# Shaping a nanobody against a glycine cleavage system repressor

The starting design is a 113-residue nanobody that lies across several strands and an adjoining loop of its target, the glycine cleavage system transcriptional repressor from Alteromonadales. All structures and binding changes described here are computed predictions, and none has been checked by experiment.

Target sequence: MSDLFLVTATGEDKPGTLNRLADITHSHQGKWLSSRVVNLDGQVACIFKVQVPQKNTQALQQALLAVDDLHLSINGCKPAHLSQSESLSLVIDAEDRPGLINDITRLLVGHGVNVNKLECHRMSVPEAGGSVFTAELDLMVPDSENTAGIIAEIEGLQSQMVVNQVH

Starting nanobody: DVQLVESGGGLVQPGGSLRLSCAASESLYRIDFLAWYRQGPGEQRELVAVIVSPRLTMYADSVKGRFTISRDNAKNMVYLLMSNLRPEDTAVYYCNRDGDAPWGQGTQVTVSS

Computed backbone of the complex, before any changes:
């Protein structure tokens, strides 16, 4: 019998941080079924889906929470279920403007789109009187949604916007 | 850090054309912004053009309509096609990502009769 749970952790990105969490998990016969790790400005944020023998669940969770240089939380996870959502990966390149991220995310919410990943960067171009923007998105689109329609609506948010689907 | 090496500069007459090349030491699709800069004698370095995608470009007002930036991710190359060149375009041209060090050697463009 095994248990499933989610671990989230945040804190300073120090050498060996992931290894420590992996060692703790492995030492209790646990494994990471899925994970996301991001680093930004010397900070780390991560989430792991953990499978562990039921007899070891409490000990593993206590050992993880005992890590004192990170902020950790333990959450239950739901059983896997069939999903009709389709994955969609996009790169959006644009002239930057106030409210651009707000307009993109509002559009996606209006279509019931879940955002699994959003990574964006900006560069100031004062010699041209503006800035440029790029974003990489991994999306989950409901079965009833038209991918081409969503892309067209994003491109319609402004004249200097290019959306490329990544396959 | 990625290394960018400029080439293709030379002596050209006013009204002429020249194509600069920039070779990257690693894949360009990991680099969000690629730009050409120039520095004339006694002047500060200024941005000339930036490319985010093949269709999304932004140009300094001084070169708009005359210069075209492009990139070929398969070849790890960035280009600057300069047309209708003027003496004031005389400068050392540099390729960079977002204006931060390190800068390459640059390539000299001289526009004179």
């Amino acid at each position: 019998m095994s248990d499933l749970f989610l671990v989230t952790a945040t804190g300073e990105d120090k050498p060996g941080t992931l290894n420590r969490l992996a060692d703790i998990t492995h030492s209790h016969q646990g494994k990471w079924l899925s994970s996301r790790v991001v680093n930004l400005d010397g900070q780390v944020a991560c989430i792991f889906k953990v499978q562990v023998p039921q007899k070891n669940t409490q000990a593993l969770q206590q050992a993880l929470l005992a890590v004192d240089d990170l902020h950790l939380s333990i959450n239950g996870c739901k059983p896997a279920h069939l999903s009709q959502s389709e994955s969609l990966s996009l790169v959006i390149d644009a002239e930057d403007r106030p409210g651009l991220i707000n307009d993109i995310t509002r559009l996606l919410v209006g279509h019931g789109v879940n955002v699994n990943k959003l990574e964006c960067h900006r560069m100031s171009v004062p010699e041209a009187g503006g800035s440029v923007f790029t974003a990489e998105l991994d999306l989950m689109v409901p079965d009833s949604e038209n991918t081409a329609g969503i892309i067209a609506e994003i491109e319609g948010l402004q004249s200097q916007m290019v959306v490329n689907q990544v396959h | 850090d990625v290394q960018l090496v400029e080439s293709g500069g030379g002596l050209v007459q006013p009204g002429g054309s020249l194509r600069l090349s920039c070779a990257a030491s690693e894949s360009l699709y990991r680099i969000d912004f690629l730009a050409w800069y120039r520095q004339g004698p006694g002047e500060q370095r200024e941005l000339v053009a930036v490319i985010v995608s093949p269709r999304l470009t932004m140009y300094a007002d001084s070169v708009k309509g005359r210069f075209t930036i492009s990139r070929d991710n398969a070849k790890n190359m960035v280009y600057l096609l300069m047309s209708n060149l003027r003496p004031e375009d005389t400068a050392v041209y540099y390729c960079n990502r977002d204006g931060d060090a390190p800068w390459g050697q640059g390539t000299q463009v001289t526009v004179s009769s």

Residues are numbered sequentially, without an antibody scheme. In the binder's CDR1, Phe33 rests against target His121, Arg122, Met123, Val132 and Thr134, while Asp32 hydrogen bonds to His121. CDR2 covers the area around target Asp93 and Val132, CDR3 reaches Met123, and the framework meets Glu127. Each mutant is compared with the parent sequence, meaning the best design so far, and all substitutions are in the binder.

## CDR2 and the target's Asp93

What happens when CDR2 takes two substitutions, proline 54 to alanine and leucine 56 to phenylalanine? The modelled interaction gets much stronger, and this mutant becomes the parent sequence.

Pro54 has no stable contact, whereas Ala54 touches target Asp93, Val162 and Asn164. Phe56 keeps the leucine's partners and adds target Glu95, Val132 and Val162. The backbone of binder residues 53 through 56 also now hydrogen bonds to Asp93. Proline lacks an amide hydrogen, so removing it may help the loop cradle that carboxylate, although the two substitutions cannot be credited separately.

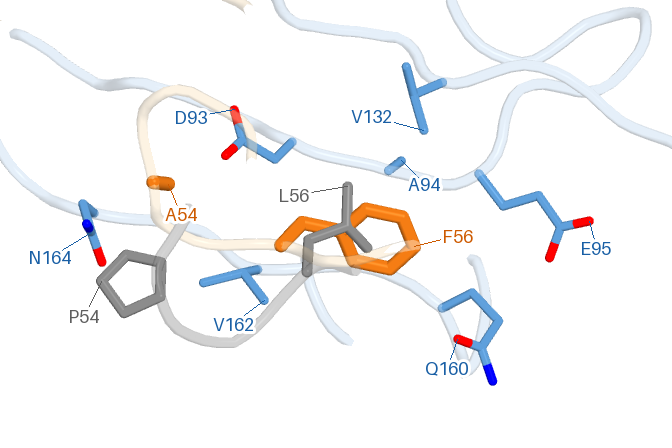
Proline 54 to alanine and leucine 56 to phenylalanine, with old side chains gray, new ones orange, and target residues including Asp93, Val132 and Val162 blue. Each close-up shows one of several predicted models, with close polar atoms joined by dashes; the text follows the consensus of the predictions, so the two can differ.

## The aromatic positions and their neighbors

How does the binder fare with phenylalanine 33 to valine in CDR1 and aspartate 98 to phenylalanine in CDR3? It is far inferior by the score. In the parent sequence both positions touch target Met123, with Phe33 spanning a much wider patch. The mutant cannot be placed reliably, so it is only an inference that valine covers too little of that surface.

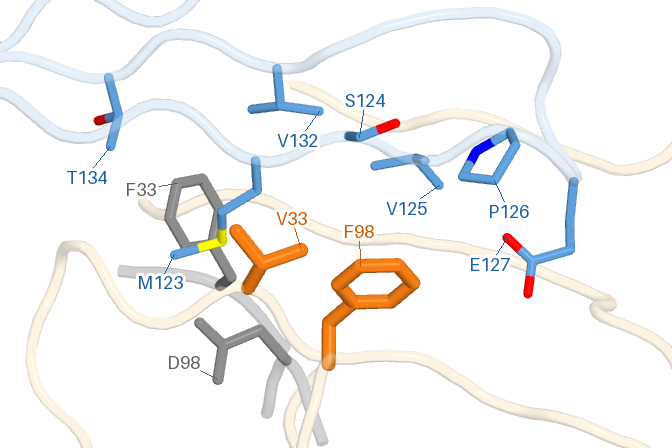
Phenylalanine 33 to valine and aspartate 98 to phenylalanine, near target Met123, Val125 and Val132.

What if both rings stay aromatic, with phenylalanine 33 to tryptophan and phenylalanine 56 to tyrosine? This pair is predicted to be severely damaging. The original rings both lean on target Val132, and the mutant has no dependable binding geometry. Tryptophan's bulk or tyrosine's hydroxyl could be hard to accommodate.

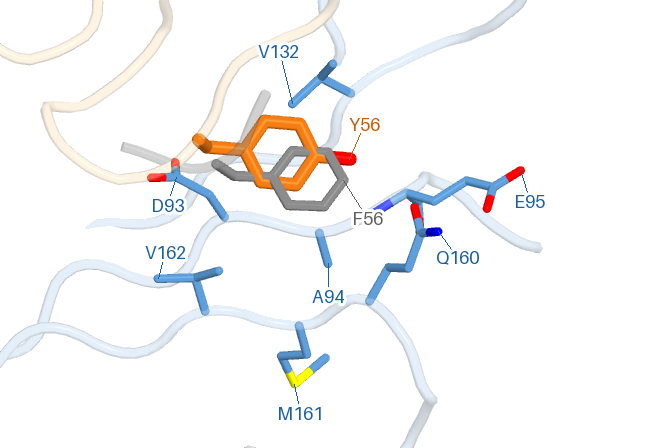
Phenylalanine 56 to tyrosine, beside target Asp93, Glu95 and Val162.

What follows from phenylalanine 33 to alanine, joined by serine 53 to asparagine in CDR2? Predicted binding diminishes sharply. The new contacts are uncertain, but a methyl group could hardly replace a ring that touches both target His121 and Val132. Asparagine might also disturb the turn that Ser53 helps present to target Asp93.

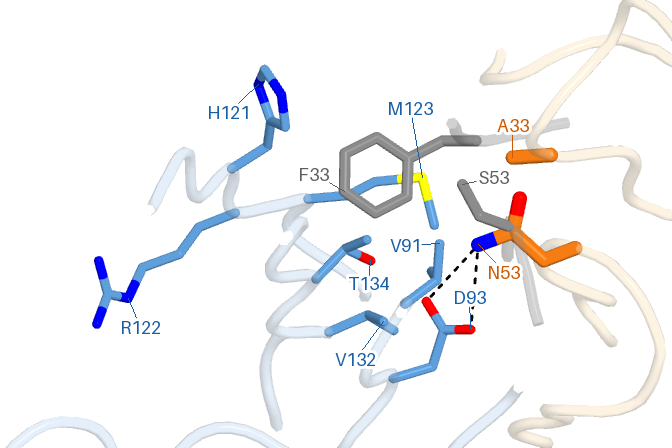
Phenylalanine 33 to alanine and serine 53 to asparagine, with target Asp93, His121 and Met123.

How about phenylalanine 56 to tryptophan and tyrosine 59 to phenylalanine, both in CDR2? The modelled interaction becomes much weaker, with no trustworthy placement. Tyr59 only grazes target Ala128, while Phe56 is surrounded by target residues. That makes the larger ring at 56 the likelier cause, without proving it.

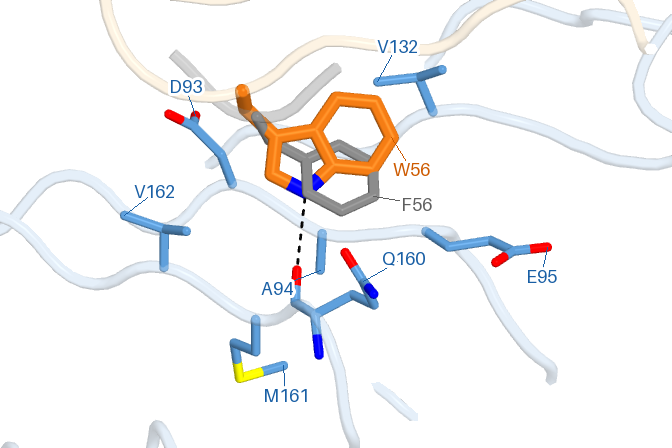
Phenylalanine 56 to tryptophan, among target Ala94, Val132 and Gln160.

What do two tyrosines do, from phenylalanine 33 to tyrosine and, in CDR2, valine 52 to tyrosine? They are predicted to diminish binding greatly. Val52 sits against target Asp93, Val132 and Thr134, sharing the latter two with Phe33. Enlarging both side chains plausibly crowds this area, though the mutant's position is too uncertain to tell.

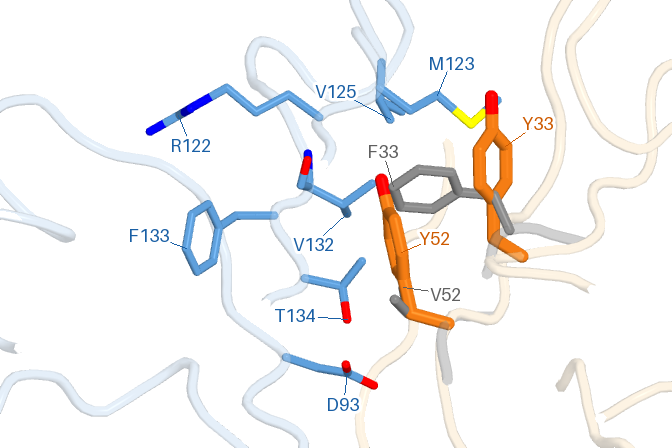
Phenylalanine 33 to tyrosine and valine 52 to tyrosine, overlaid on the earlier design's pose near target Asp93, Val132 and Thr134.

## Around the target's Asp93 and Glu95

Where do alanine 54 to aspartate and aspartate 98 to serine leave the design? It is inferior by the score. Asp54 gives up the alanine's contacts, and Ser98 only brushes target Met123. The backbone bonds to target Asp93 disappear, although binder Ser53 and Arg55 find other hydrogen bonds, to Asp93 and Asn164 respectively. Repulsion between the new carboxylate and Asp93 is a reasonable explanation.

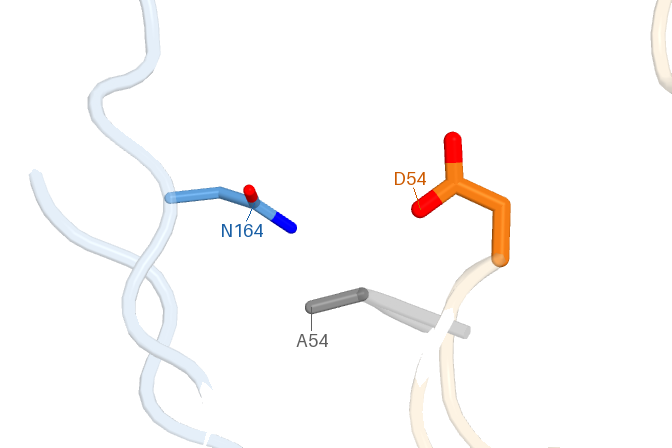
Alanine 54 to aspartate near target Asn164, with the old binder overlaid on the new pose.

What comes of aspartate 32 to proline in CDR1 with methionine 58 to lysine in CDR2? The pair is predicted to boost binding, and both substitutions enter the parent sequence.

Met58 lies against target Glu95, Val125, Ala128 and Val132. Lys58 keeps the last two contacts, forms a salt bridge with Glu95 and hydrogen bonds to the backbone of Ala128. Lysine seems well suited here, since its hydrocarbon stem can pack while its charged tip meets an acid. Pro32 trades the hydrogen bond to target His121 for simple packing, and Ala54 gains target Val91, so the benefit may be shared.

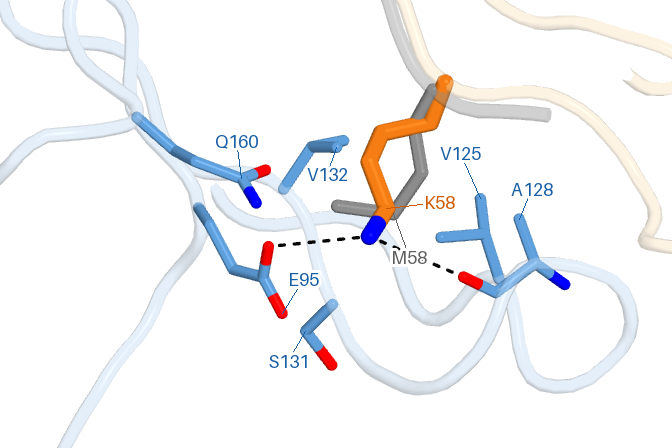
Methionine 58 to lysine, with target Glu95, Ala128 and Val132.

How does this new parent sequence respond to phenylalanine 33 to proline and serine 53 to leucine? The mutant is far inferior by the score, and no credible complex emerges. Proline removes the ring that covers target Met123 and constrains the backbone, while leucine adds bulk beside target Asp93. Either could be responsible.

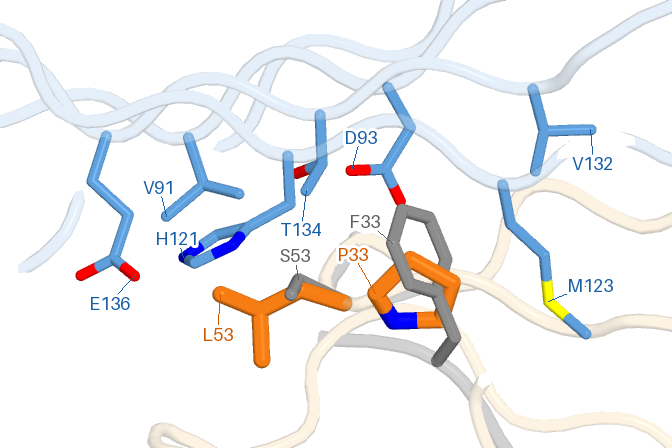
Phenylalanine 33 to proline and serine 53 to leucine, near target Asp93, Met123 and Thr134.

What is the effect of alanine 54 to tryptophan with aspartate 98 to glutamine? They are predicted to be tolerated, with no clear change, so the parent sequence stays.

Trp54 touches target Val91 and Asn164, and Gln98 makes fuller contact with Met123. The loop's backbone bonds to target Asp93 are lost, but Ser53 makes other hydrogen bonds to Asp93 and Thr134, and binder Val50 reaches Met123. These gains may offset the loss, which suggests that the loop has more than one workable arrangement.

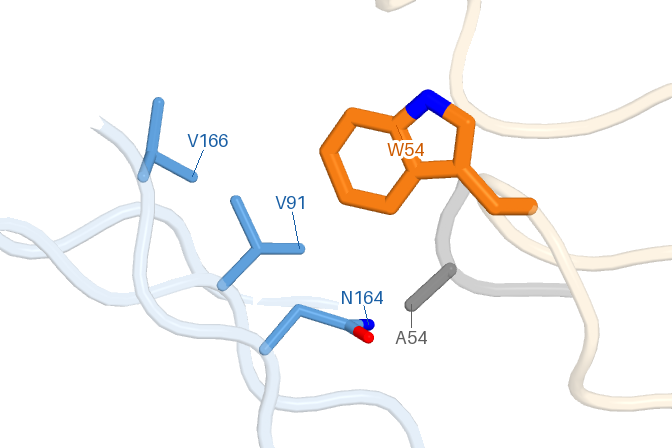
Alanine 54 to tryptophan near target Val91, Asn164 and Val166, with the old binder overlaid on the new pose.

What if CDR2 becomes more polar, through valine 52 to asparagine and serine 53 to aspartate? The modelled interaction weakens greatly. Asn52 hydrogen bonds to target Asp93 but abandons Val132 and Thr134. Asp53 holds no lasting contact, and Ala54 lets go of target Val91 and Asp93. Lost nonpolar packing and neighboring negative charges probably outweigh the new bond.

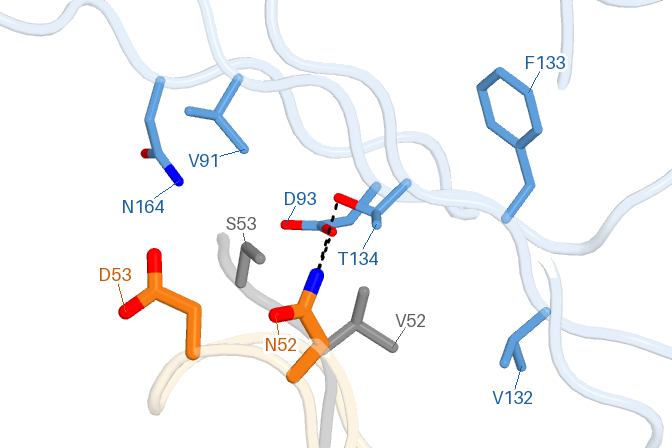
Valine 52 to asparagine and serine 53 to aspartate, with target Asp93, Val132 and Thr134.

How do phenylalanine 33 to leucine and serine 53 to arginine perform? Together they are predicted to be highly damaging. Arginine could in principle pair with target Asp93, and leucine remains hydrophobic, but there is no reliable structure to inspect. The site may need the flat ring at 33, the small residue at 53, or both.

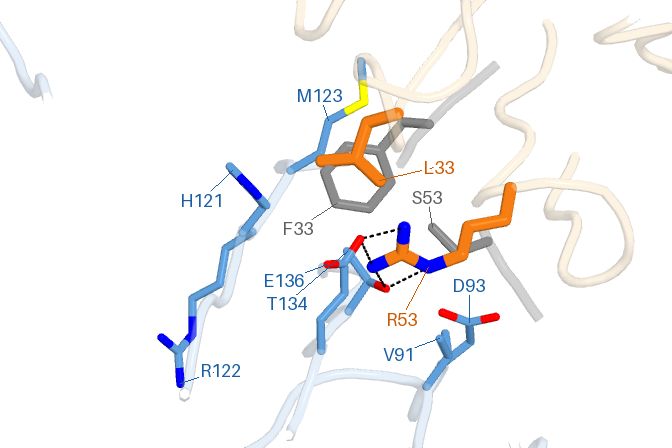
Phenylalanine 33 to leucine and serine 53 to arginine, beside target Asp93, His121 and Met123.

## CDR1 and the far end of CDR2

What results from proline 32 to isoleucine and phenylalanine 56 to tryptophan? Computed binding is much weaker. Ile32 touches target His121 just as proline does. Trp56 retains most of the ring's partners and hydrogen bonds to the backbone of target Gln160, but Ser53 and Ala54 lose their backbone bonds to Asp93. Both mutants carrying Trp56 fare badly, suggesting that the bigger ring displaces the loop.

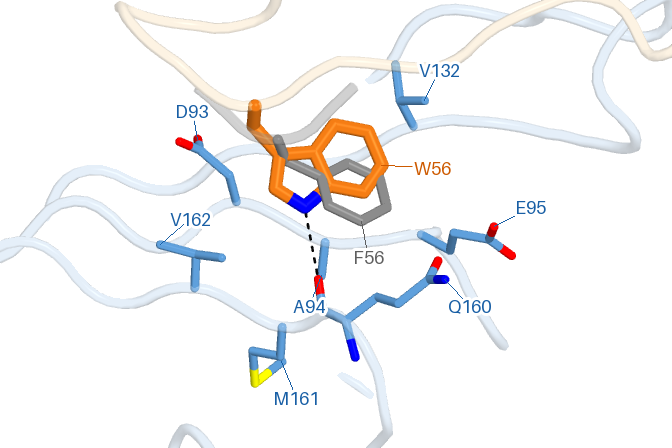
Phenylalanine 56 to tryptophan, with target Asp93, Gln160 and Val162.

What about arginine 30 to tyrosine in CDR1 and tyrosine 59 to aspartate in CDR2? The mutant is about level by the score and is not carried forward. Neither residue at 30 engages the target steadily, and both at 59 merely skim Ala128. Binder Leu47 loses contact with target Val125 at no evident cost. These peripheral positions appear to accept quite different chemistry.

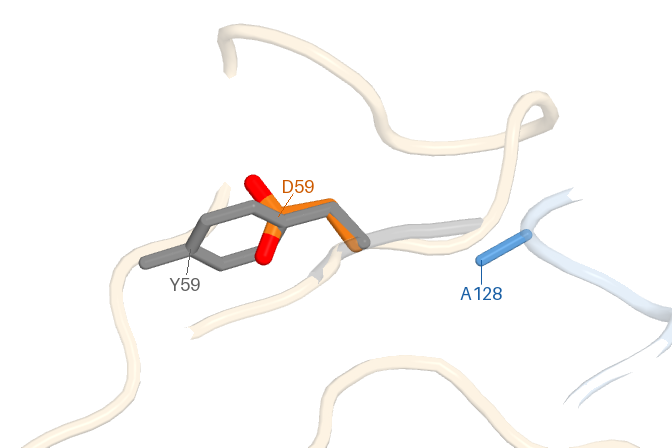
Tyrosine 59 to aspartate, next to target Ala128.

Which way do proline 32 to glutamine and lysine 58 to tyrosine move the design? They are predicted to diminish binding. Gln32 keeps target His121 and adds Thr134. Tyr58 rests on target Val125 and Val132, but the Glu95 salt bridge and Ala128 hydrogen bond are gone. Framework Leu47 also releases target Glu127, and Val52 leaves Val132. The added packing apparently cannot repay these losses.

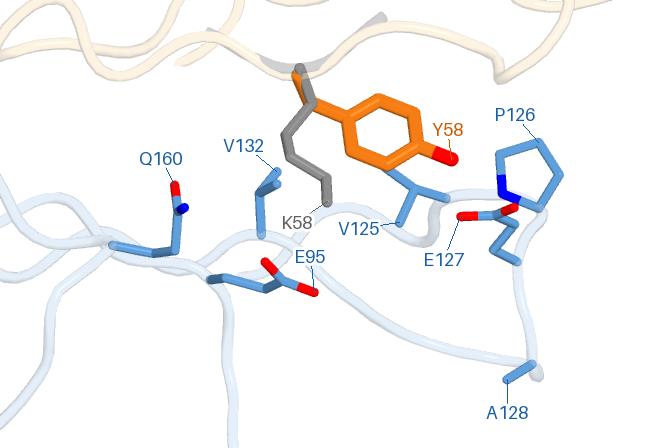
Lysine 58 to tyrosine, among target Glu95, Val125, Glu127 and Ala128.

## The whole interface

The best design carries aspartate 32 to proline, proline 54 to alanine, leucine 56 to phenylalanine and methionine 58 to lysine. It is far superior to the start by the score, and its interface is predicted with moderate confidence.

Final sequence: DVQLVESGGGLVQPGGSLRLSCAASESLYRIPFLAWYRQGPGEQRELVAVIVSARFTKYADSVKGRFTISRDNAKNMVYLLMSNLRPEDTAVYYCNRDGDAPWGQGTQVTVSS

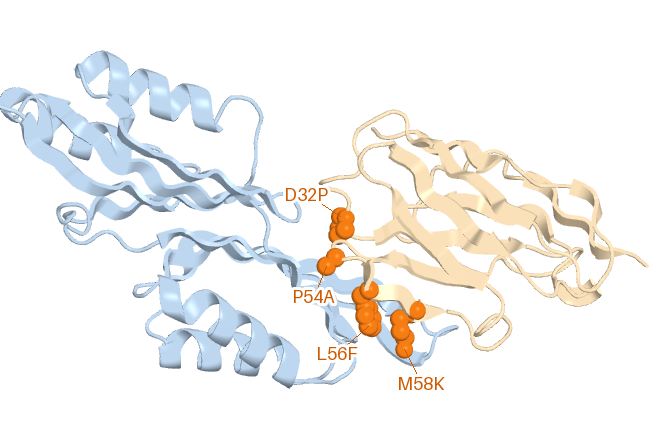
The final complex, with the target pale blue, the binder pale orange and side chains that differ from the start as orange spheres.

The predictions favor a binder that gathers Phe33, Val52 and Phe56 around target Val132, supplying plain aromatic rings with a compact hydrophobic neighbor. They favor small, uncharged Ser53 and Ala54 in a turn whose backbone bonds to target Asp93, although tryptophan at 54 is tolerated in one pairing. A long, positive Lys58 complements target Glu95, while Pro32 meets His121 and the framework holds Glu127. Binder positions 30, 59 and 98 appear more permissive.

The predictions argue against acidic residues at 53 or 54, tryptophan at 56, a polar or bulky residue at 52, and giving up the charge at 58. Every mutant that replaces Phe33 or Ser53 is also far inferior by the score. Because all substitutions come in pairs, each of these preferences remains an inference.